Substitutions at a Helical Interface on a Marinobacter DNA-Binding Protein

A small helical protein that must hold on to a DNA-binding domain faces a mixed surface. Part of it is greasy, offering aromatic and branched side chains that would rather be buried than face water. Around this lie lysines, a histidine and a threonine, which reward partners able to offer charge or hydrogen bonds. The binder has to fill the greasy part closely without leaving the polar groups unsatisfied, and it must do so with side chains carried on a few short helices. The target here is a DNA-binding protein from Marinobacter, and the binder is a minibinder of 89 residues. Every structure and every verdict on binding below is computed from models of the interface; none is measured in an experiment.

Target sequence: MITTEQLAEKFHVKPNTIRTSLCRKGHWCGLRPVRLPNRFLAWPDDAVERLVAQSQGSTESQQAQREG

Starting binder sequence: SNPLSDAEAKRIYDIGAEILKDDPEGAKKMLKEDPKLARIARKVMKGKSKKEMAKILKKEGLSFLQAVNVMKMALLLRAEAIAKGELPQ

Co-folded model of the target and the binder:
């Protein structure tokens, strides 16, 4: 799990871009965070793979991170 | 393992376009600060359609993250070229 700031750094966007999308749409590029205490958000480490796997008909790659 | 599939590359186009629309500043900075990926983006922007840009992107052997970032840079370059009259709309 990574922070909103770490996710933003990977995609070279401002963290507030991600927060604004979450507020307006409930997701950012189809990704949804887990809410943690103190208003922290936790995003999947494999966010990029999840984004690409959301294409129609793309299916079933089990994420390596499910095992850790 | 394998390079991007056609479906993955088309999805990366859509993701790159969405990110660029919401926050173009990052793509502008990367064009100045990452010459290797910027060179690839200049190849990708030469594609005349989503399908052709995706096809060019697939040849570059990029990670998924690099591919998303290259695509948003390519789309920025393409939008700028269209605005300058260097490419048709």
């Amino acid at each position: 799990m990574i922070t909103t700031e770490q996710l933003a750094e990977k995609f070279h966007v401002k963290p507030n871009t991600i927060r604004t999308s979450l507020c307006r749409k409930g997701h950012w590029c189809g990704l949804r965070p887990v809410r943690l205490p103190n208003r922290f958000l936790a995003w999947p480490d494999d966010a990029v793979e999840r984004l690409v796997a959301q294409s129609q008909g793309s299916t079933e790659s089990q994420q390596a991170q499910r095992e850790g | 393992s394998n390079p991007l599939s056609d479906a993955e590359a088309k999805r990366i186009y859509d993701i790159g376009a969405e990110i660029l629309k919401d926050d173009p500043e990052g793509a502008k900075k990367m064009l100045k600060e990452d010459p290797k990926l910027a060179r690839i983006a200049r190849k990708v922007m030469k594609g005349k359609s989503k399908k052709e840009m995706a096809k060019i992107l697939k040849k570059e052997g990029l990670s998924f993250l690099q591919a998303v970032n290259v695509m948003k840079m390519a789309l920025l370059l393409r939008a700028e070229a269209i605005a300058k009259g260097e490419l048709p709309q």

In the starting model, the binder's first and fifth helices do most of the work. From helix 1, E8, R11 and I12 lie against the target's V52, I15 against L51, and I19 against F11, W28 and C29, while E18 forms a salt bridge with K25. From helix 5, F64 covers V48, E49 and V52, L65 sits among K10, F11 and V48, and V68 touches F11. N69 and K72 reach the target's backbone at K10 and at F11 and H12. Between these helices, the loop residue D23 meets V13, K14 and T17, and M30 on helix 2 rests on H12. This design is the first lead.

The first trial pairs two substitutions on helix 5, F64Y and K72R. Together they probably improve binding, and the pair becomes the current lead. Y64 covers the same target residues as F64 did, V48, E49 and V52, and R72 keeps the side-chain hydrogen bonds to the backbone of F11 and H12. N69 loses its hydrogen bond to the backbone of K10. The listed contacts therefore do not explain the gain, and the trial cannot say which substitution brings it. Both are conservative: tyrosine stays aromatic while adding a hydroxyl, and arginine keeps lysine's positive charge.

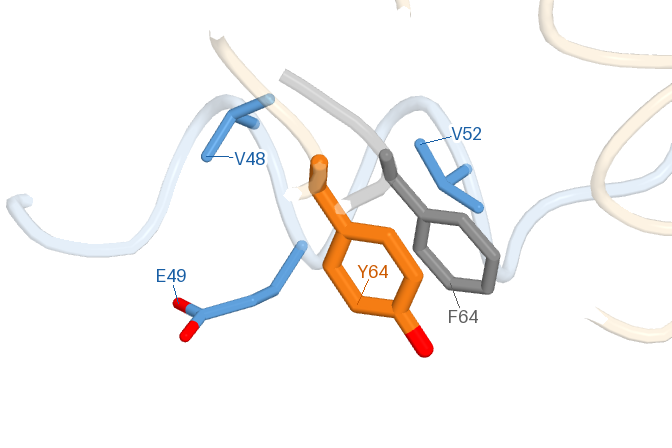
Close-up of F64Y, old side chain in gray and new one in orange, with the target's V48, E49 and V52 in blue. These views use one predicted model apiece and draw its polar contacts as dashes; a bond that most other predictions lack is treated as absent in the text.

The next trial makes the substitution I19L, on helix 1. For this variant, binding to the target probably deteriorates sharply, so the current lead stands. I19 packs against the target's F11, W28 and C29; L19 keeps F11 and W28 but loses C29. Nearby, D23 gives up its contacts with T17, V68 leaves F11, and D22 gains a contact with T17. Leucine is as greasy as isoleucine and of the same size, so the likely issue is the different branching of the side chain, which seems to suit this pocket less well.

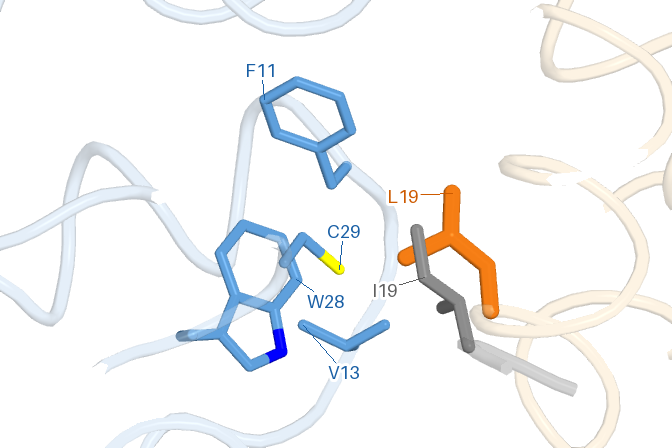
Close-up of I19L, with the target's F11, V13, W28 and C29.

The third trial is M30Q, on helix 2. The model estimates that this substitution boosts binding, and it joins F64Y and K72R in the current lead. M30 only rests against the target's H12, whereas Q30 keeps that contact and adds a hydrogen bond to the same residue. The hydrogen bond from N69 to the backbone of K10 also returns. A polar side chain probably suits a histidine better here than a purely greasy one.

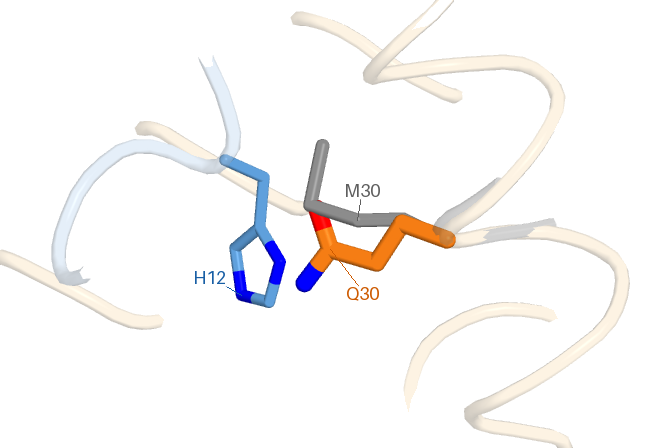
Close-up of M30Q, with the target's H12.

The fourth trial combines E8F, near the start of helix 1, with L65M on helix 5. The pair is evaluated for its effect on binding, and the predicted call is strongly unfavorable; the current lead is kept. F8 still lies against the target's V52, as E8 did, and M65 still touches K10, F11 and V48, as L65 did. The only listed loss is the contact between R11 and the target's Q54. So small a change does not account for so large a drop, and the blame cannot be divided between the two substitutions.

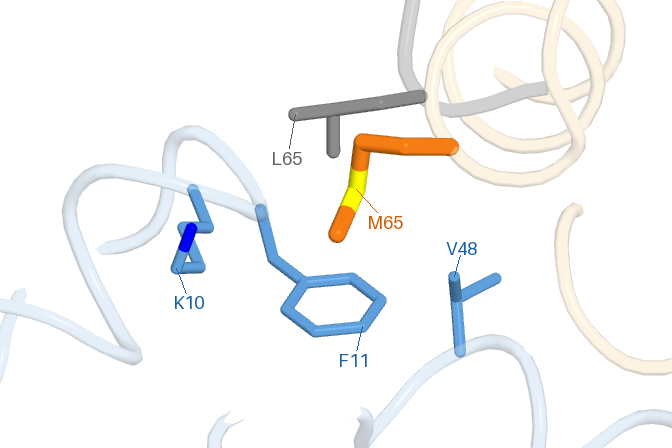
Close-up of L65M, with the target's K10, F11 and V48.

The fifth trial joins D23E, in the loop after helix 1, with Q66E on helix 5. Here the pair is predicted to keep binding about steady, and it is not carried forward. E23 preserves the hydrogen bonds that D23 makes to T17 and to the backbone of K14, along with the contact with V13, and gives up only its packing against T17. Position 66 has no steady contact with the target before or after. The acid survives at position 23, which probably matters more than its length.

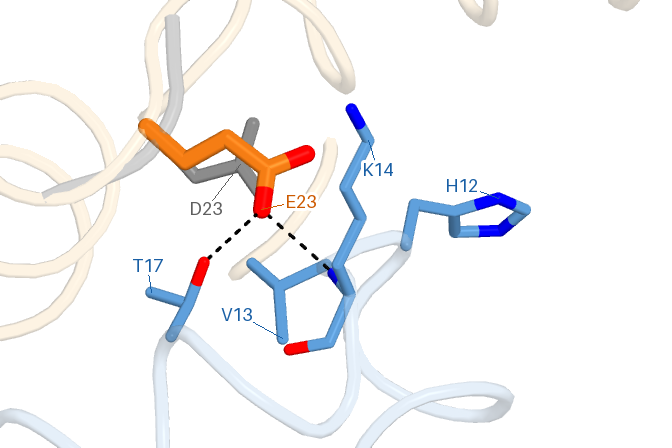
Close-up of D23E, with the target's H12, V13, K14 and T17.

The sixth trial is R11Q, on helix 1. Introducing it is expected to leave binding to the target about as it was, and the current lead does not change. R11 hydrogen-bonds to the backbone of V52 and packs along V52, A53 and Q54. Q11 instead hydrogen-bonds to the backbone of L51 and lies against V52 and S55, while I19 loses its contact with C29. The charge goes, but glutamine can still form a hydrogen bond, which may be why the exchange is tolerated.

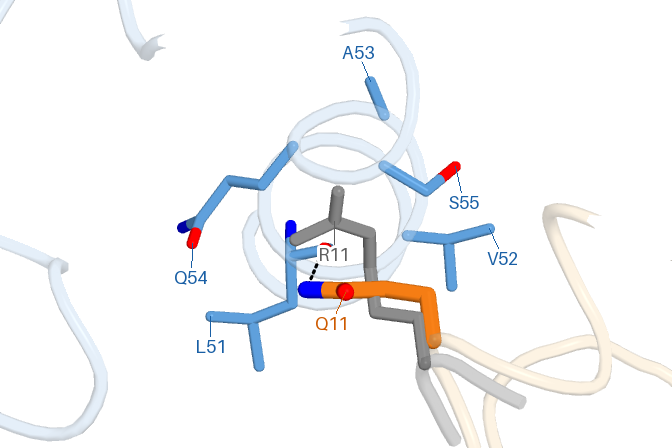
Close-up of R11Q, with the target's L51, V52, A53, Q54 and S55.

The seventh trial is R42Y, on helix 3. It probably makes little or no difference to binding, and the current lead is retained. Neither R42 nor Y42 has a steady contact with the target, so an almost unchanged prediction is what the position suggests. The model does lose the salt bridge between the binder's E18 and the target's K25, yet the verdict hardly moves.

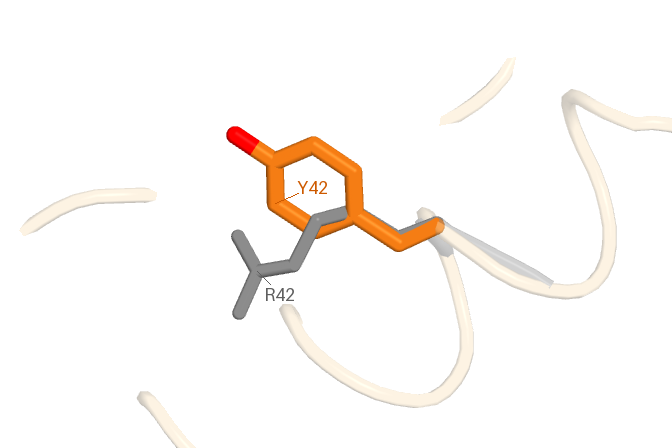
Close-up of R42Y, with the old binder laid onto the new pose and no target residue near enough to be drawn.

The eighth trial is K10N, on the binder's helix 1; this K10 is not to be confused with the target's own K10. For the variant, binding probably persists nearly unchanged, and the current lead stays in place. Neither the lysine nor the asparagine has a steady contact with the target. Removing a positive charge here apparently costs little, in keeping with a side chain that lies outside the interface.

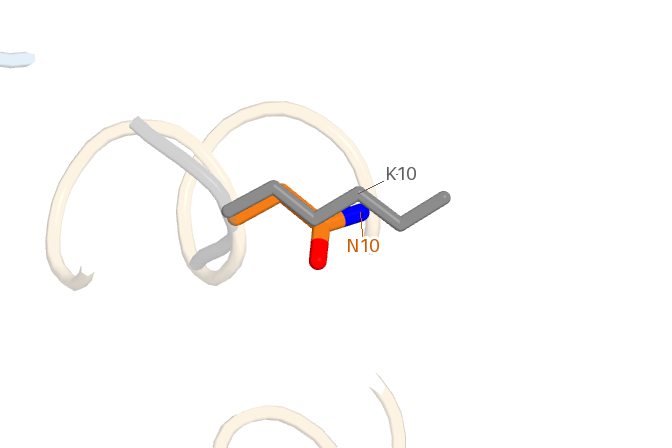
Close-up of K10N, with no target residue near enough to be drawn.

The ninth trial cuts back two greasy side chains at once, I19A on helix 1 and L65A on helix 5. The model estimates that the pair greatly diminishes binding, and the current lead holds. I19 had covered F11, W28 and C29, and L65 had covered K10, F11 and V48. For the double variant the model settles on no placement that can be trusted, so no new contacts can be described. Alanine is much smaller than either residue, and the loss of greasy surface is a plausible cause, though this trial cannot apportion it.

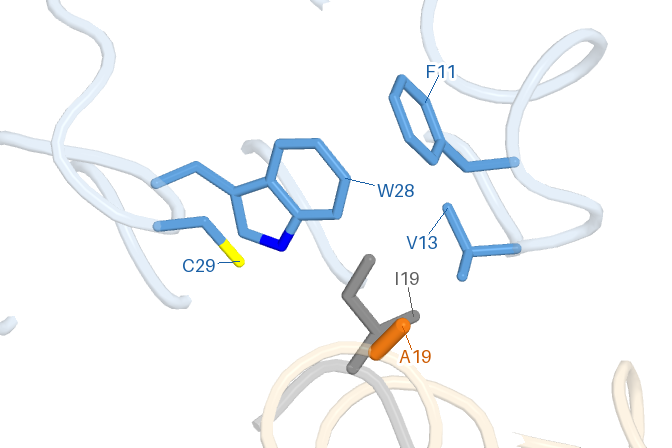
Close-up of I19A, laid onto the earlier design's pose, with the target's F11, V13, W28 and C29.

The tenth trial is L65P, on helix 5. It is evaluated for its effect on binding, and the predicted call is heavily unfavorable, so the current lead remains. P65 keeps only V48 of the three target residues that L65 touches. Contacts fade elsewhere too: R11 with Q54, D23 with T17, and Y64 with V48. Proline is poorly tolerated within helices, so the substitution may disturb the helix as well as the side chain's own contacts.

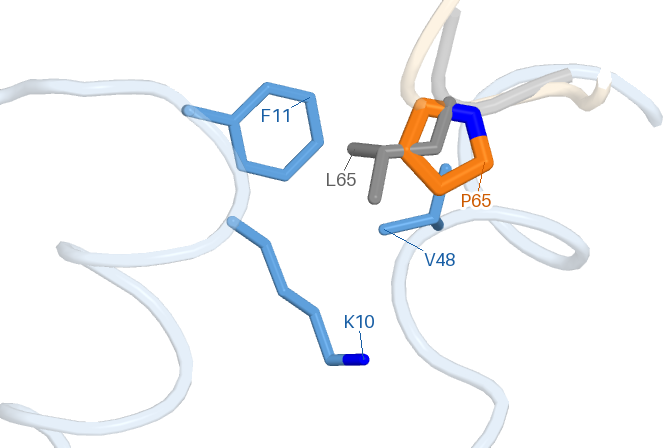
Close-up of L65P, with the target's K10, F11 and V48.

The eleventh trial tests I19A alone. Here the substitution is predicted to lower binding by a wide margin, and the current lead is unchanged. Again the model finds no dependable placement, so the contacts that replace those with F11, W28 and C29 are unknown. The single substitution is enough for a large predicted loss, probably because alanine is too small to fill the space isoleucine occupies. What L65A contributes to the earlier double variant stays open.

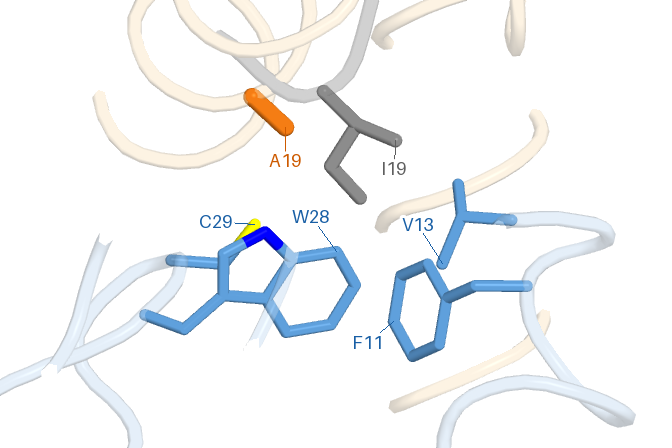
Close-up of I19A tested alone, with the target's F11, V13, W28 and C29.

The twelfth trial is I12Q, on helix 1. Introducing it is expected to lower binding to the target severely, and the current lead is kept. I12 packs firmly on the target's V52, while Q12 has only a marginal contact there; D23 also loses its packing against T17. A polar side chain is probably a poor partner for a valine that is otherwise covered by greasy surface.

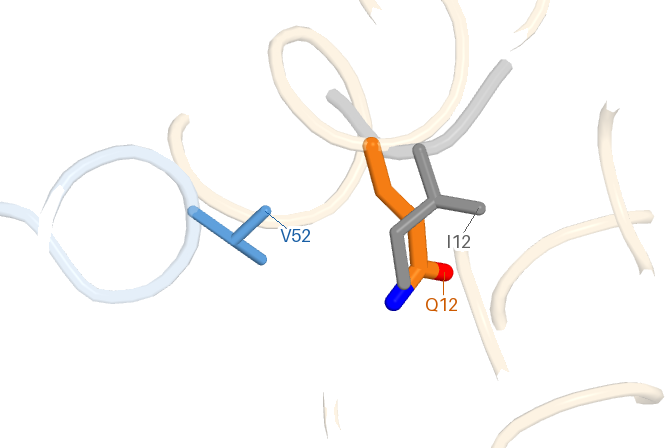
Close-up of I12Q, with the target's V52.

The thirteenth trial brings together K10N on helix 1 and D23E in the loop. The pair probably makes little difference to binding, and neither substitution enters the current lead. Position 10 again has no steady contact. E23 keeps the hydrogen bonds to T17 and to the backbone of K14, packs on V13 and K14, and loses its packing against T17. R11 also leaves Q54. As before, an acid at position 23 seems to be sufficient whether its side chain is shorter or longer.

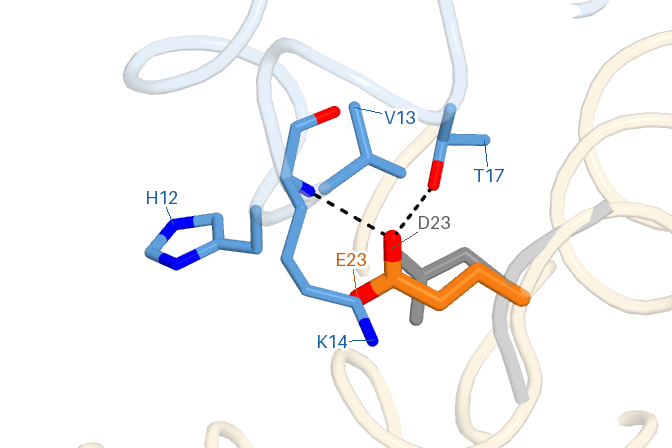
Close-up of D23E in the variant that also carries K10N, with the target's H12, V13, K14 and T17.

The fourteenth trial is L65R, on helix 5. For this variant, binding to the target probably deteriorates, and the current lead is not replaced. R65 still touches the target's K10 and V48 but loses F11. Arginine brings a positive charge close to the positively charged K10 and gives up a greasy partner for F11, and either could contribute to the loss.

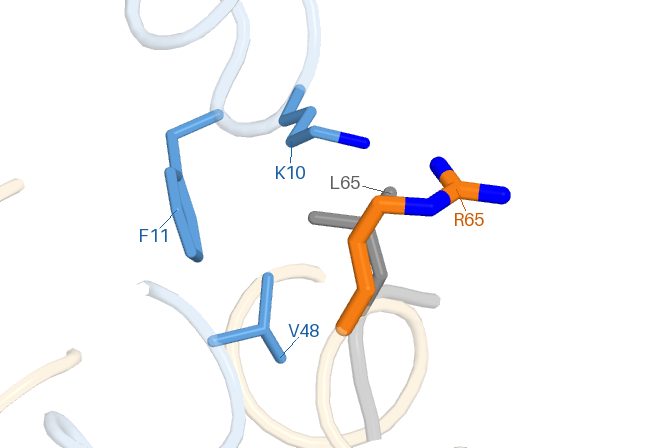
Close-up of L65R, with the target's K10, F11 and V48.

The fifteenth trial is D22E, at the end of helix 1. The model estimates that it leaves binding about the same, and the substitution is not adopted. D22 hydrogen-bonds to the target's W28. E22 keeps that bond, packs on T17 and adds a salt bridge with K25. The new contacts look helpful on paper, yet the prediction does not reward them, and the contacts do not say why. One possibility is that E18 already serves K25.

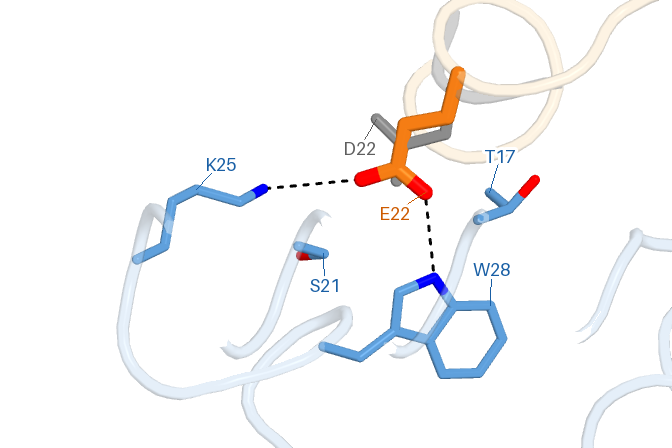
Close-up of D22E, with the target's T17, S21, K25 and W28.

The sixteenth trial is L65F, on helix 5. It is evaluated for its effect on binding, and the predicted call is strongly unfavorable; the current lead persists. F65 touches the same three target residues as L65, namely K10, F11 and V48, and the only listed loss is R11 against Q54. The contacts themselves do not explain the drop. Phenylalanine is bulkier than leucine, so a tight fit is a reasonable guess, but no more than that.

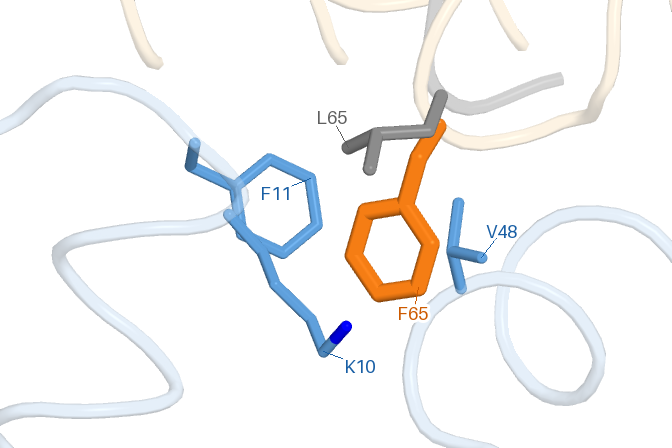
Close-up of L65F, with the target's K10, F11 and V48.

The seventeenth trial is R11L, on helix 1. Here the substitution is predicted to lower binding greatly, and the current lead is retained. R11 hydrogen-bonds to the backbone of V52 and packs on V52, A53 and Q54. L11 packs on V52, S55 and Q56 but has no hydrogen bond, and I12 loses its contact with V52. Leucine's side chain cannot hydrogen-bond, whereas glutamine's can, which fits the different predictions for the two at this position.

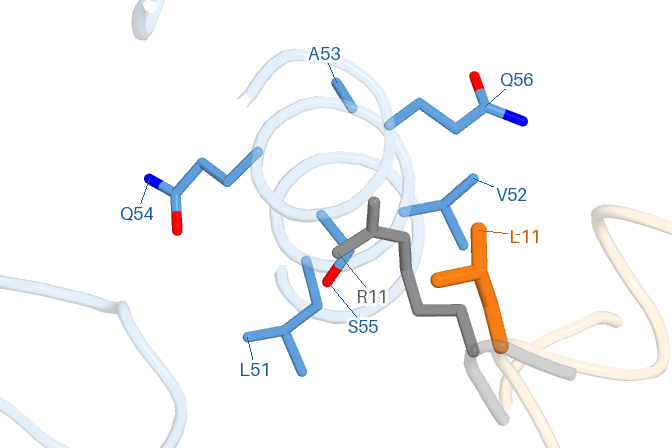
Close-up of R11L, with the target's L51, V52, A53, Q54, S55 and Q56.

With the trials complete, the best design overall is the starting binder carrying F64Y, K72R and M30Q. It is predicted to bind far better than the start.

Final binder sequence: SNPLSDAEAKRIYDIGAEILKDDPEGAKKQLKEDPKLARIARKVMKGKSKKEMAKILKKEGLSYLQAVNVMRMALLLRAEAIAKGELPQ

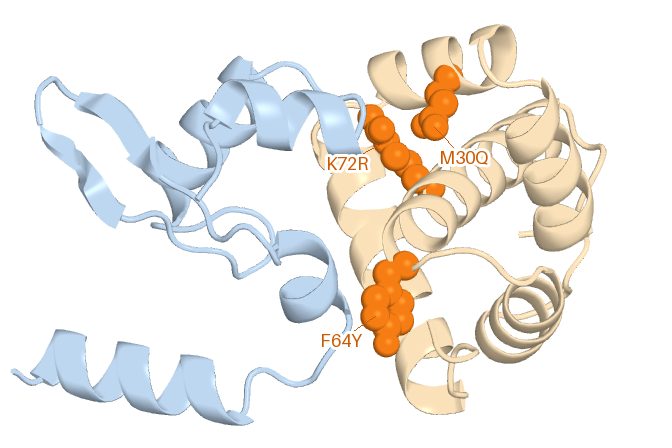
The whole final complex, target in pale blue and binder in pale orange, with the side chains that differ from the start as orange spheres.

What this target wants from a binder, as far as the predictions go, is a close greasy fit framed by well-placed polar groups. On helix 1, they favor isoleucine at position 19, against F11, W28 and C29; both leucine and alanine are predicted to cost a great deal. They also favor isoleucine at position 12, against V52, over polar glutamine. On helix 5, leucine at position 65 is the most exacting case. Arginine, proline and phenylalanine all fare worse there, and methionine and alanine appear only in poorly predicted pairs, so their own effects are unproven. Keeping the same contacts, as phenylalanine does, is no guarantee of keeping the predicted affinity.

The polar positions are more forgiving, provided the chemistry survives. Position 11 calls for a side chain that can hydrogen-bond to the target's backbone near L51 and V52: arginine and glutamine serve about equally, leucine does not. Position 23 accepts either acid, facing K14 and T17, and position 22 accepts either acid beside W28. At position 30, glutamine is favored over methionine because it probably answers H12 with a hydrogen bond. Tyrosine at 64 and arginine at 72 are favored as a pair, with their separate shares unknown. Binder positions 10 and 42 lie away from the target, and changes there are predicted to matter little.

The predictions therefore advise against trimming or reshaping the greasy residues at 12, 19 and 65, against placing proline at 65, and against removing the hydrogen-bonding group at 11. They also counsel caution with added contacts: the extra salt bridge from E22 to K25 brings no predicted gain.